Designing a minibinder for a DUF7673 family protein

An acidic protein surface poses a particular chemical problem. Its carboxylates are comfortable in water, so a binder that covers them must replace the hydrogen bonds it takes away, while also fitting any exposed backbone and aromatic rings nearby. The target here, a DUF7673 family protein from Gammaproteobacteria, offered such a surface to a 64-residue minibinder. All structures and binding effects were computed, not measured, and may be mistaken.

The target sequence: MATQPNQQSNRKQAQALVRSLVDLAMGDTGAASAAAQVLLSCYDGSSFHLCIRDMCVLDKQHYQAALLLINLRVLDGIEPQELFDDYKLFPKIAERWKDHLHYQVRGNDHG

The starting binder: SAERRNAAILRALMRGEPVSVDAAPDLPESFFEAARAWAERHGLRFRYRVRDGRLDMAIRPPRR

Predicted starting complex, target first:
């Protein structure tokens, strides 16, 4: 099971879908904050929380990408930054959005 | 040098040791490509996270 074409192909497909969310989050449209909320909740869930309403403004294509990412995060434990080789990508998204999205509830301040 | 440090980090990851470094030093994309390729070839997963100015890395078995 060393080299698996399925694994590499699936990663590239997931990368492309998550990239579409990254491009939306880094843009200036009305859905940018929704894409950021999905991405950052999967990246750093202790700081960024997702509610279902955040996803309601996504068009069908981005909604399906969001569902795939959530599936990867919940079922496979894959965080979105792991799909990319640019380790600074998600810290940049987080820096752009941290003051414009919801704050973490105070229960984790001591940890 | 940076190349020697990066090679030492990759060796540690390949041994199954988690590595945590200051995120400020540049790790090139080729480093992440190499770590992922090696992990995939061995049926493993390369994981990383940046938080609080630190880059945490590990090569671990996949959950499935």
């Amino acid at each position: 099971m060393a080299t698996q074409p399925n694994q590499q192909s699936n990663r590239k497909q997931a990368q492309a879908l998550v990239r579409s969310l990254v491009d939306l989050a880094m843009g200036d449209t009305g859905a940018a904050s929704a894409a950021a909320q999905v991405l950052l909740s999967c990246y750093d869930g202790s700081s960024f929380h997702l509610c279902i309403r955040d996803m309601c403004v996504l068009d069908k294509q981005h909604y399906q990408a969001a569902l795939l990412l959530i599936n990867l995060r919940v079922l496979d434990g894959i965080e979105p930054q792991e799909l990319f080789d640019d380790y600074k990508l998600f810290p940049k998204i987080a820096e752009r959005w941290k003051d414009h999205l919801h704050y973490q509830v105070r229960g984790n301040d001591h940890g | 040098s940076a190349e020697r440090r990066n090679a030492a980090i990759l060796r540690a990851l390949m041994r199954g040791e988690p590595v945590s470094v200051d995120a400020a030093p540049d790790l090139p994309e080729s480093f992440f490509e190499a770590a992922r390729a090696w992990a995939e070839r061995h049926g493993l997963r390369f994981r990383y996270r940046v938080r609080d100015g630190r880059l945490d890395m590990a090569i671990r078995p996949p959950r499935r």

The site centered on the target's stretch from Asp76 to Lys88, which ran through helix and loop and included Glu79, Glu82, Asp85, Asp86 and Tyr87. The binder faced it mainly with a loop, its second helix and its second strand. Each round altered the running best, initially the starting binder, and was compared with it.

The first round tried Gly43→Met, in a binder loop where the glycine made no steady contact with the target. The substitution was predicted to be harmless. Methionine found no lasting partner either, so its extra hydrophobic surface probably had nothing to cover. The glycine stayed.

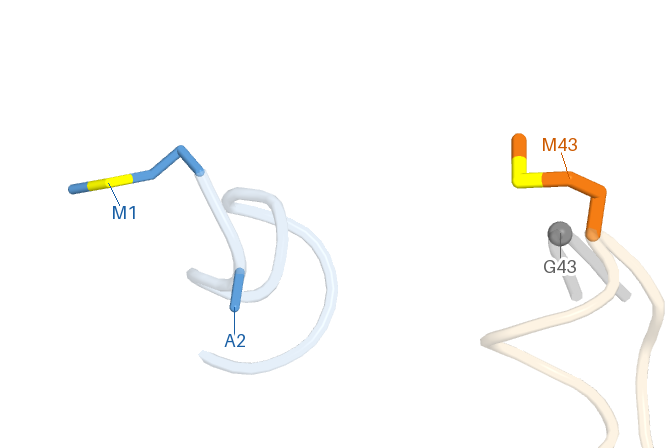
Gly43→Met near target Met1 and Ala2, with the old side chain gray, the new one orange and target residues blue. Dashes in these pictures mark polar contacts in a single prediction; the text counts only contacts that most of the models share.

Glu33→Arg changed a residue in the binder's second helix whose negative charge lay close to that of the target's Asp85. Predicted affinity rose. The arginine formed a salt bridge with Asp85, and turning repulsion into attraction was the likely reason, outweighing the loss of a backbone hydrogen bond from binder Pro25 to target Tyr87. This design became the running best.

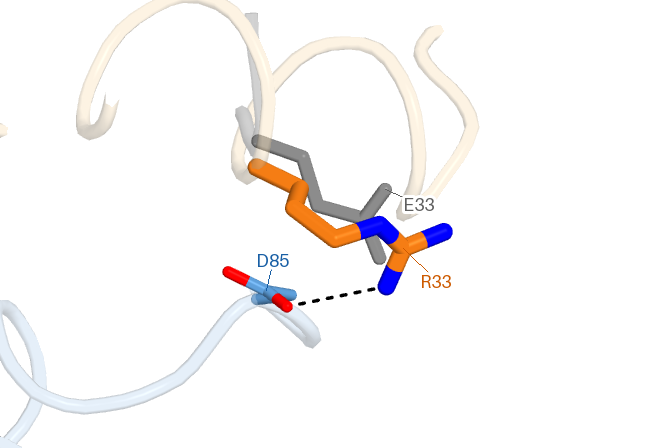
Glu33→Arg beside target Asp85.

Next came Arg49→Phe, on the second strand. The arginine had formed a salt bridge with the target's Glu79 but also sat near its positively charged Arg73. The modelled interface was about as good as before. Phenylalanine rested against target Tyr43 and Asp44, and this packing, with relief from the repulsion, may have offset the missing salt bridge. Arg49 was retained.

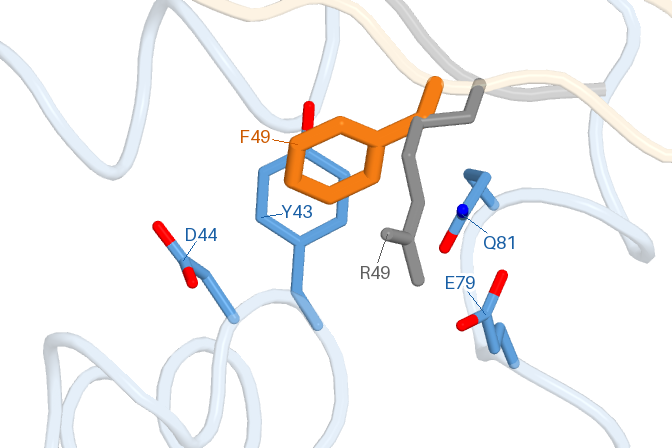
Arg49→Phe with target Tyr43, Asp44, Glu79 and Gln81.

Tyr48→Gly + Arg64→Trp altered the second strand and the binder's tail together. Tyr48 had lain against target Gln81 and Tyr87, hydrogen-bonding to Gln81 through its backbone and to the backbone of Gln81 and Phe84 through its side chain. Arg64 had only grazed target Leu75. The pair was predicted to be very harmful, and no reliable bound arrangement emerged. Stripping away so well connected a tyrosine was the more obvious suspect, but this round could not separate the two substitutions. Both were dropped.

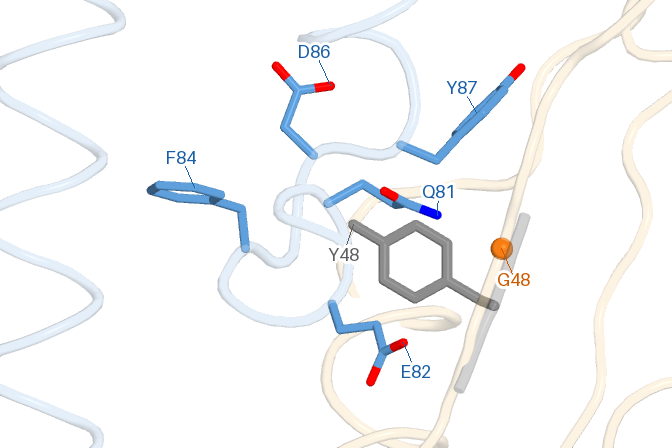
Tyr48→Gly with target Gln81, Glu82, Phe84, Asp86 and Tyr87.

Ala23→Met lengthened a binder loop residue whose backbone was hydrogen-bonded to the target's Tyr87. Predicted affinity hardly moved. Methionine kept the bond and leaned on Tyr87, while binder Val50 lost its contact with that residue, so one patch of packing may simply have replaced another. The running best stood.

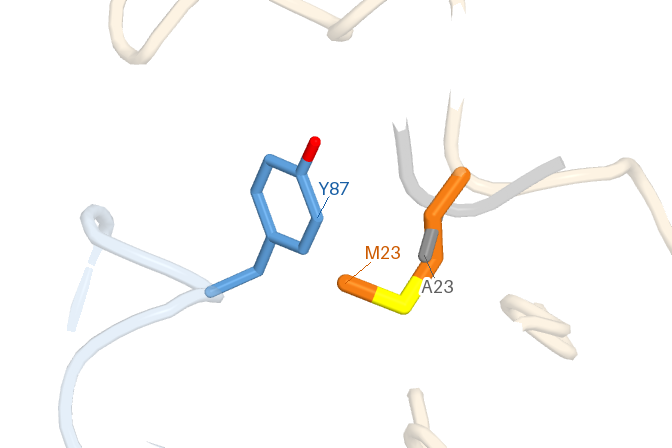
Ala23→Met beside target Tyr87.

Tyr48→Leu then changed the strand tyrosine alone, with its packing on target Gln81 and Tyr87 and its hydrogen bonds to the backbone of Gln81 and Phe84. The modelled interface deteriorated sharply, and the binder could no longer be placed with confidence. Leucine is hydrophobic but has neither a flat ring nor a polar group, which suggested that greasy bulk was not enough here. Tyr48 stayed.

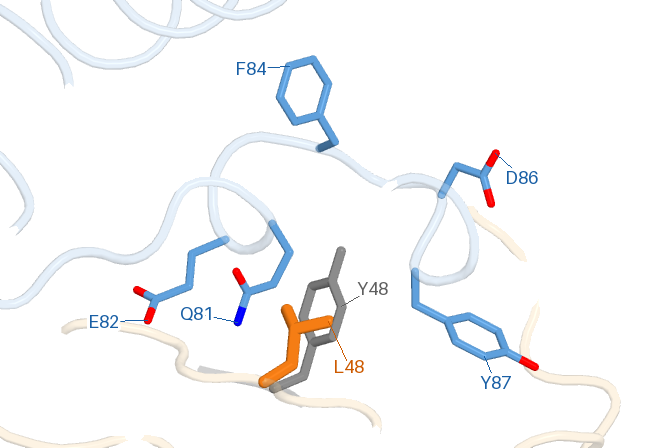
Tyr48→Leu with target Gln81, Glu82, Phe84, Asp86 and Tyr87.

With Ala23→Phe, a ring replaced the small loop side chain whose backbone bonded to target Tyr87. This was predicted to be harmless. Phenylalanine preserved the bond and touched target Tyr87 and Lys88, and binder Pro25 regained its backbone bond, but Val50 again left Tyr87. As with methionine, the extra contact brought no net benefit, and alanine remained.

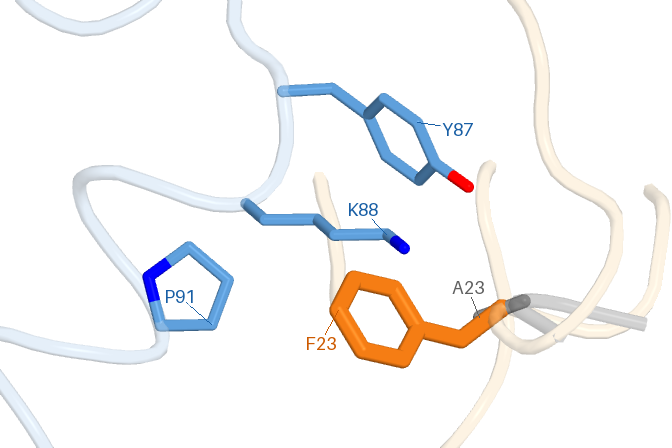
Ala23→Phe with target Tyr87, Lys88 and Pro91.

Farther along that loop, Pro25→Gln replaced a proline that only brushed the target's Tyr87 and Lys88. Predicted affinity stayed level. Glutamine made a backbone hydrogen bond to Tyr87, but its polar side chain gained no steady partner and perhaps remained in water. It was not carried forward.

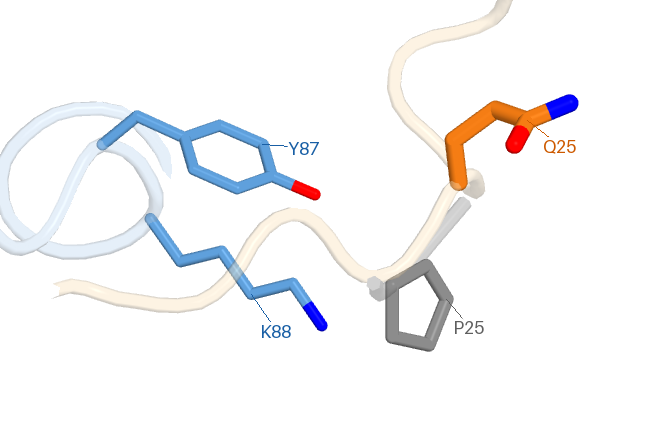
Pro25→Gln near target Tyr87 and Lys88.

Arg47→Tyr acted on the second strand, where the arginine had packed against target Glu82, formed a salt bridge with it and hydrogen-bonded to the backbone of Gly77. The substitution was predicted to be harmful. Tyrosine kept only the packing, and a salt bridge between binder Glu40 and target Arg11 also disappeared. A neutral ring was probably a poor substitute for a positive charge beside this carboxylate, and Arg47 was kept.

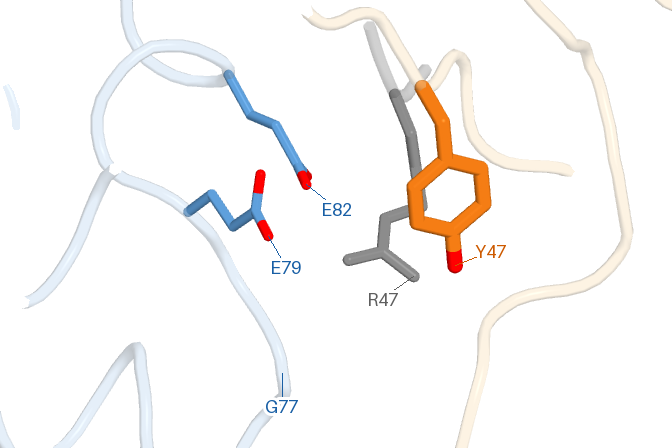
Arg47→Tyr with target Gly77, Glu79 and Glu82.

Its neighbor was changed by Phe46→Lys, at a strand position that had scarcely touched target Glu82. Predicted affinity fell steeply, leaving no trustworthy model of the complex. So slight a contact could not explain this. The phenylalanine may instead have supported the binder's own hydrophobic core, where a charge would be costly. It stayed in place.

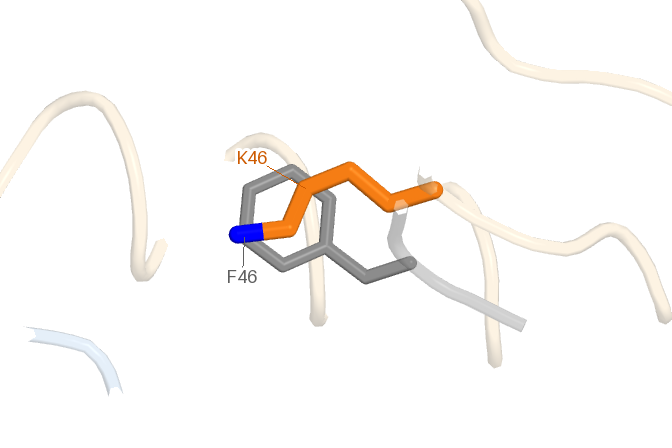
Phe46→Lys, with no target residue close enough to be drawn.

Phe32→Tyr added a hydroxyl to a ring in the second helix that lay against target Asp85 and Tyr87. This was predicted to be severely harmful, and no dependable binding geometry was found. One possible reading was that the space was too tight for the added oxygen, or offered it no hydrogen-bond partner. The running best was unchanged.

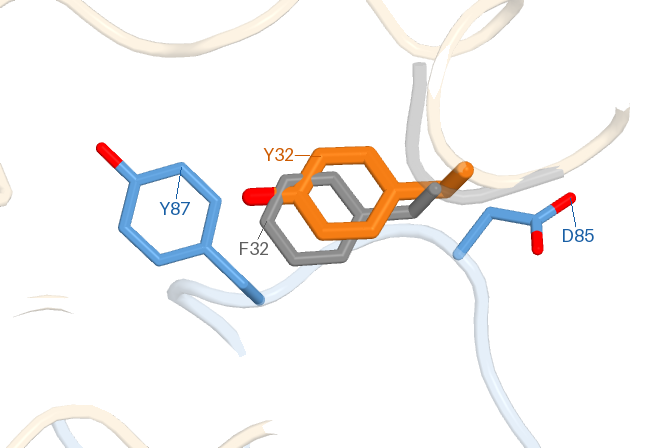
Phe32→Tyr with target Asp85 and Tyr87.

Ala24→Trp + Arg63→Asn paired substitutions in separate binder loops. Ala24 had made a backbone hydrogen bond to target Tyr87, while Arg63 had rested on target Asp76 and Gly77, near the like charge of Arg73. The modelled interface deteriorated. Neither new residue held a steady target contact, and although binder Leu27 now touched Tyr87, Val50 no longer did. Either substitution could have been responsible, and neither was kept.

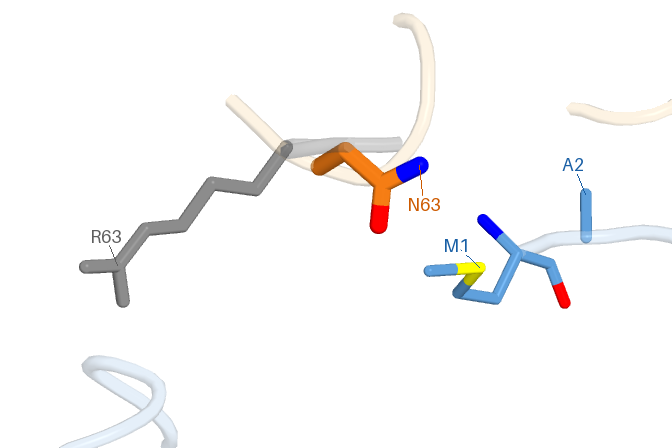
Arg63→Asn with target Met1 and Ala2, the old binder laid onto the new pose.

Leu55→Tyr enlarged a residue on the third strand that packed against target Tyr87. Predicted affinity fell. The new tyrosine had no steady target contact, and binder Glu29 came away from target Asp85 and Asp86, while Arg49 settled against target Tyr43 and Asp44. These scattered changes suggested that the larger ring had shifted the binder. Leucine was retained.

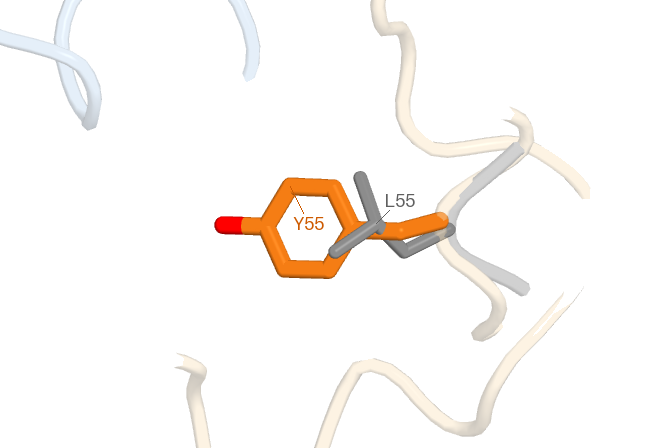
Leu55→Tyr, the old binder laid onto the new pose, with no target residue close enough to be drawn.

Pro25→Ile returned to the loop proline and its glancing contact with target Tyr87 and Lys88. The modelled interface improved. Isoleucine made a backbone hydrogen bond to Tyr87, while binder Val50 lost its packing there. Glutamine had made such a bond without benefit, so the contacts did not explain the gain; the branched, nonpolar side chain may have steadied the loop. This became the running best.

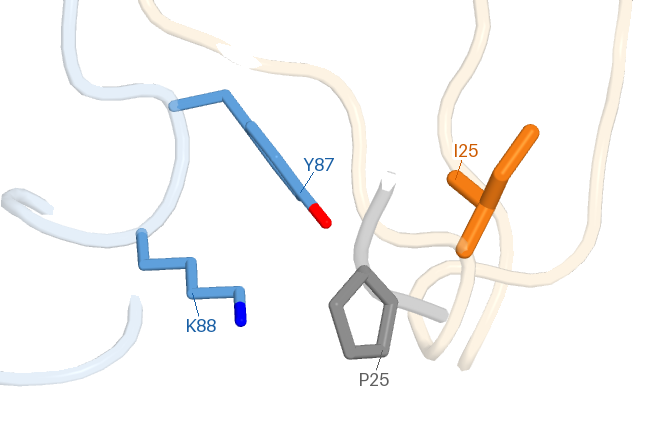
Pro25→Ile near target Tyr87 and Lys88.

Glu29→Lys reversed a charge in the second helix, where the glutamate lay against the target's similarly charged Asp85 and Asp86. It was predicted to be harmful. Lysine touched both aspartates but formed a salt bridge with neither. The contacts left the loss unexplained, although glutamate near the start of a helix often stabilizes it. Glu29 stayed.

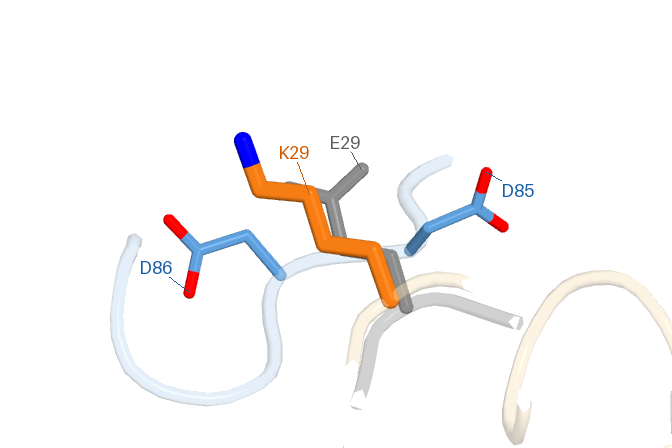
Glu29→Lys with target Asp85 and Asp86.

Phe32→Leu + Tyr48→His replaced two binder rings that both touched target Tyr87. Phe32 had also contacted Asp85, and Tyr48 had packed on Gln81 and hydrogen-bonded to Gln81 and Phe84. Predicted affinity rose. Both new residues preserved their predecessors' contacts, and binder Arg49 gained a hydrogen bond to the backbone of target Tyr43, while Arg47 lost its bond to Gly77. Unlike leucine at position 48, histidine offered a flat ring able to hydrogen-bond, and the two smaller side chains may have fitted more snugly. Neither could be credited alone, and both entered the running best.

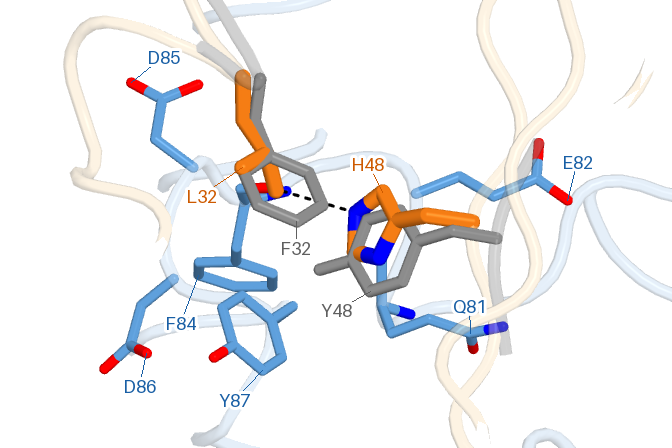
Phe32→Leu + Tyr48→His with target Gln81, Glu82, Phe84, Asp85, Asp86 and Tyr87.

Leu27→Ala shortened a loop residue that made only marginal contact with target Tyr87. The modelled interface deteriorated. Alanine had no steady target contact, and although binder Pro28 and Val50 now packed on Tyr87, the backbone bonds from Ile25 to target Tyr87 and from Val50 to target Tyr43 were lost. The leucine had probably helped hold the loop in shape, and it was kept.

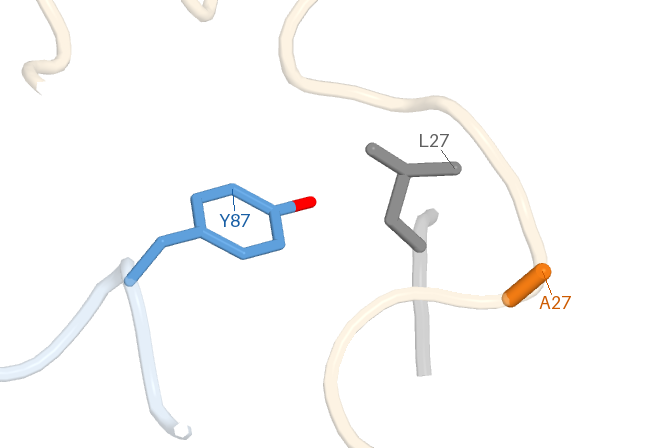
Leu27→Ala near target Tyr87.

Phe46→Asn put a small, neutral, polar residue at the strand position that just reached target Glu82. Predicted affinity fell a long way. Asparagine touched Glu82 just as lightly, but binder Arg36 lost its hydrogen bonds to the backbone of target Glu82 and Phe84. Together with the lysine result, this suggested that Phe46 worked indirectly, bracing the parts of the binder that met the target. Phenylalanine remained.

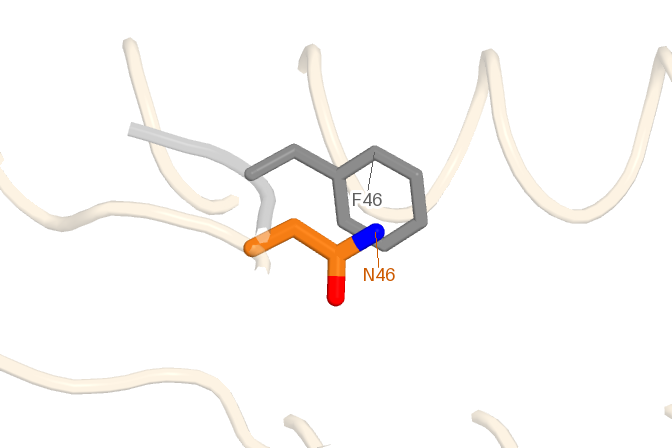
Phe46→Asn, with no target residue close enough to be drawn.

Glu40→Met removed a charge from the second helix, where the glutamate had packed against target Arg11 and formed a salt bridge with it. The substitution was predicted to be harmless. Methionine contacted target Thr3, Gln8 and Arg11 and made a backbone hydrogen bond to Thr3. However, binder Arg36 lost its bonds to the target backbone, and Arg47 its salt bridge with Glu82. Gains and losses apparently balanced, and Glu40 stayed.

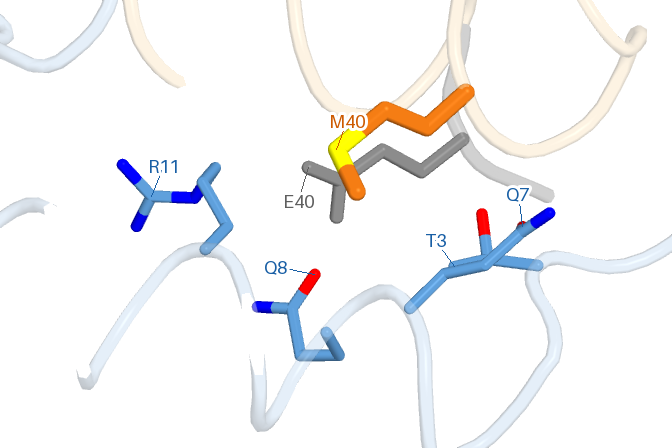
Glu40→Met with target Thr3, Gln7, Gln8 and Arg11.

The best design overall carried Pro25→Ile + Phe32→Leu + Glu33→Arg + Tyr48→His. Its interface was modelled with confidence, and its predicted affinity was far above that of the starting binder.

Its sequence: SAERRNAAILRALMRGEPVSVDAAIDLPESFLRAARAWAERHGLRFRHRVRDGRLDMAIRPPRR

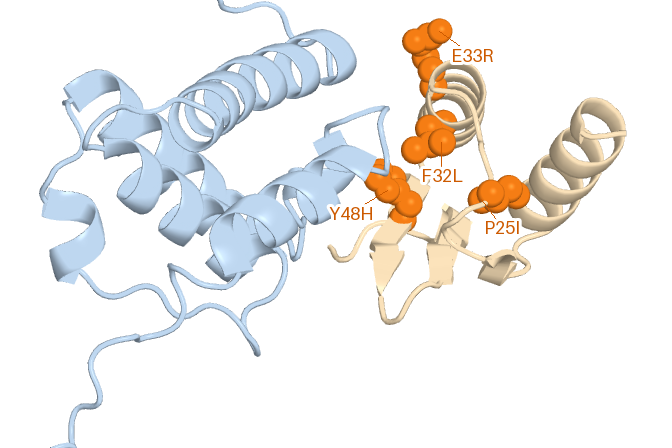
The whole final complex, with the target pale blue, the binder pale orange and side chains that differ from the start as orange spheres.

For this target, the predictions favored a polar aromatic ring at binder position 48, histidine or tyrosine, able to pack against target Gln81 and Tyr87 and hydrogen-bond to the backbone of Gln81 and Phe84. Around Tyr87 they favored nonpolar binder side chains: leucine or phenylalanine at 32, leucine at 27 and 55, and isoleucine at 25. They also favored arginine at 33 and 47, paired with target Asp85 and Glu82. Binder Arg36 and Arg45 reached those same carboxylates and nearby backbone, though neither was varied.

The predictions argued against leucine at binder position 48, tyrosine at 32, 47 or 55, and polar replacements for Phe46, which mattered greatly despite hardly meeting the target. Positions 23, 40, 43 and 49 tolerated the larger or more hydrophobic residues tried, without gain. Positive charge was not favored everywhere on this acidic surface: arginine at 33 formed a salt bridge and was predicted to help, whereas lysine at 29 formed none and was predicted to harm.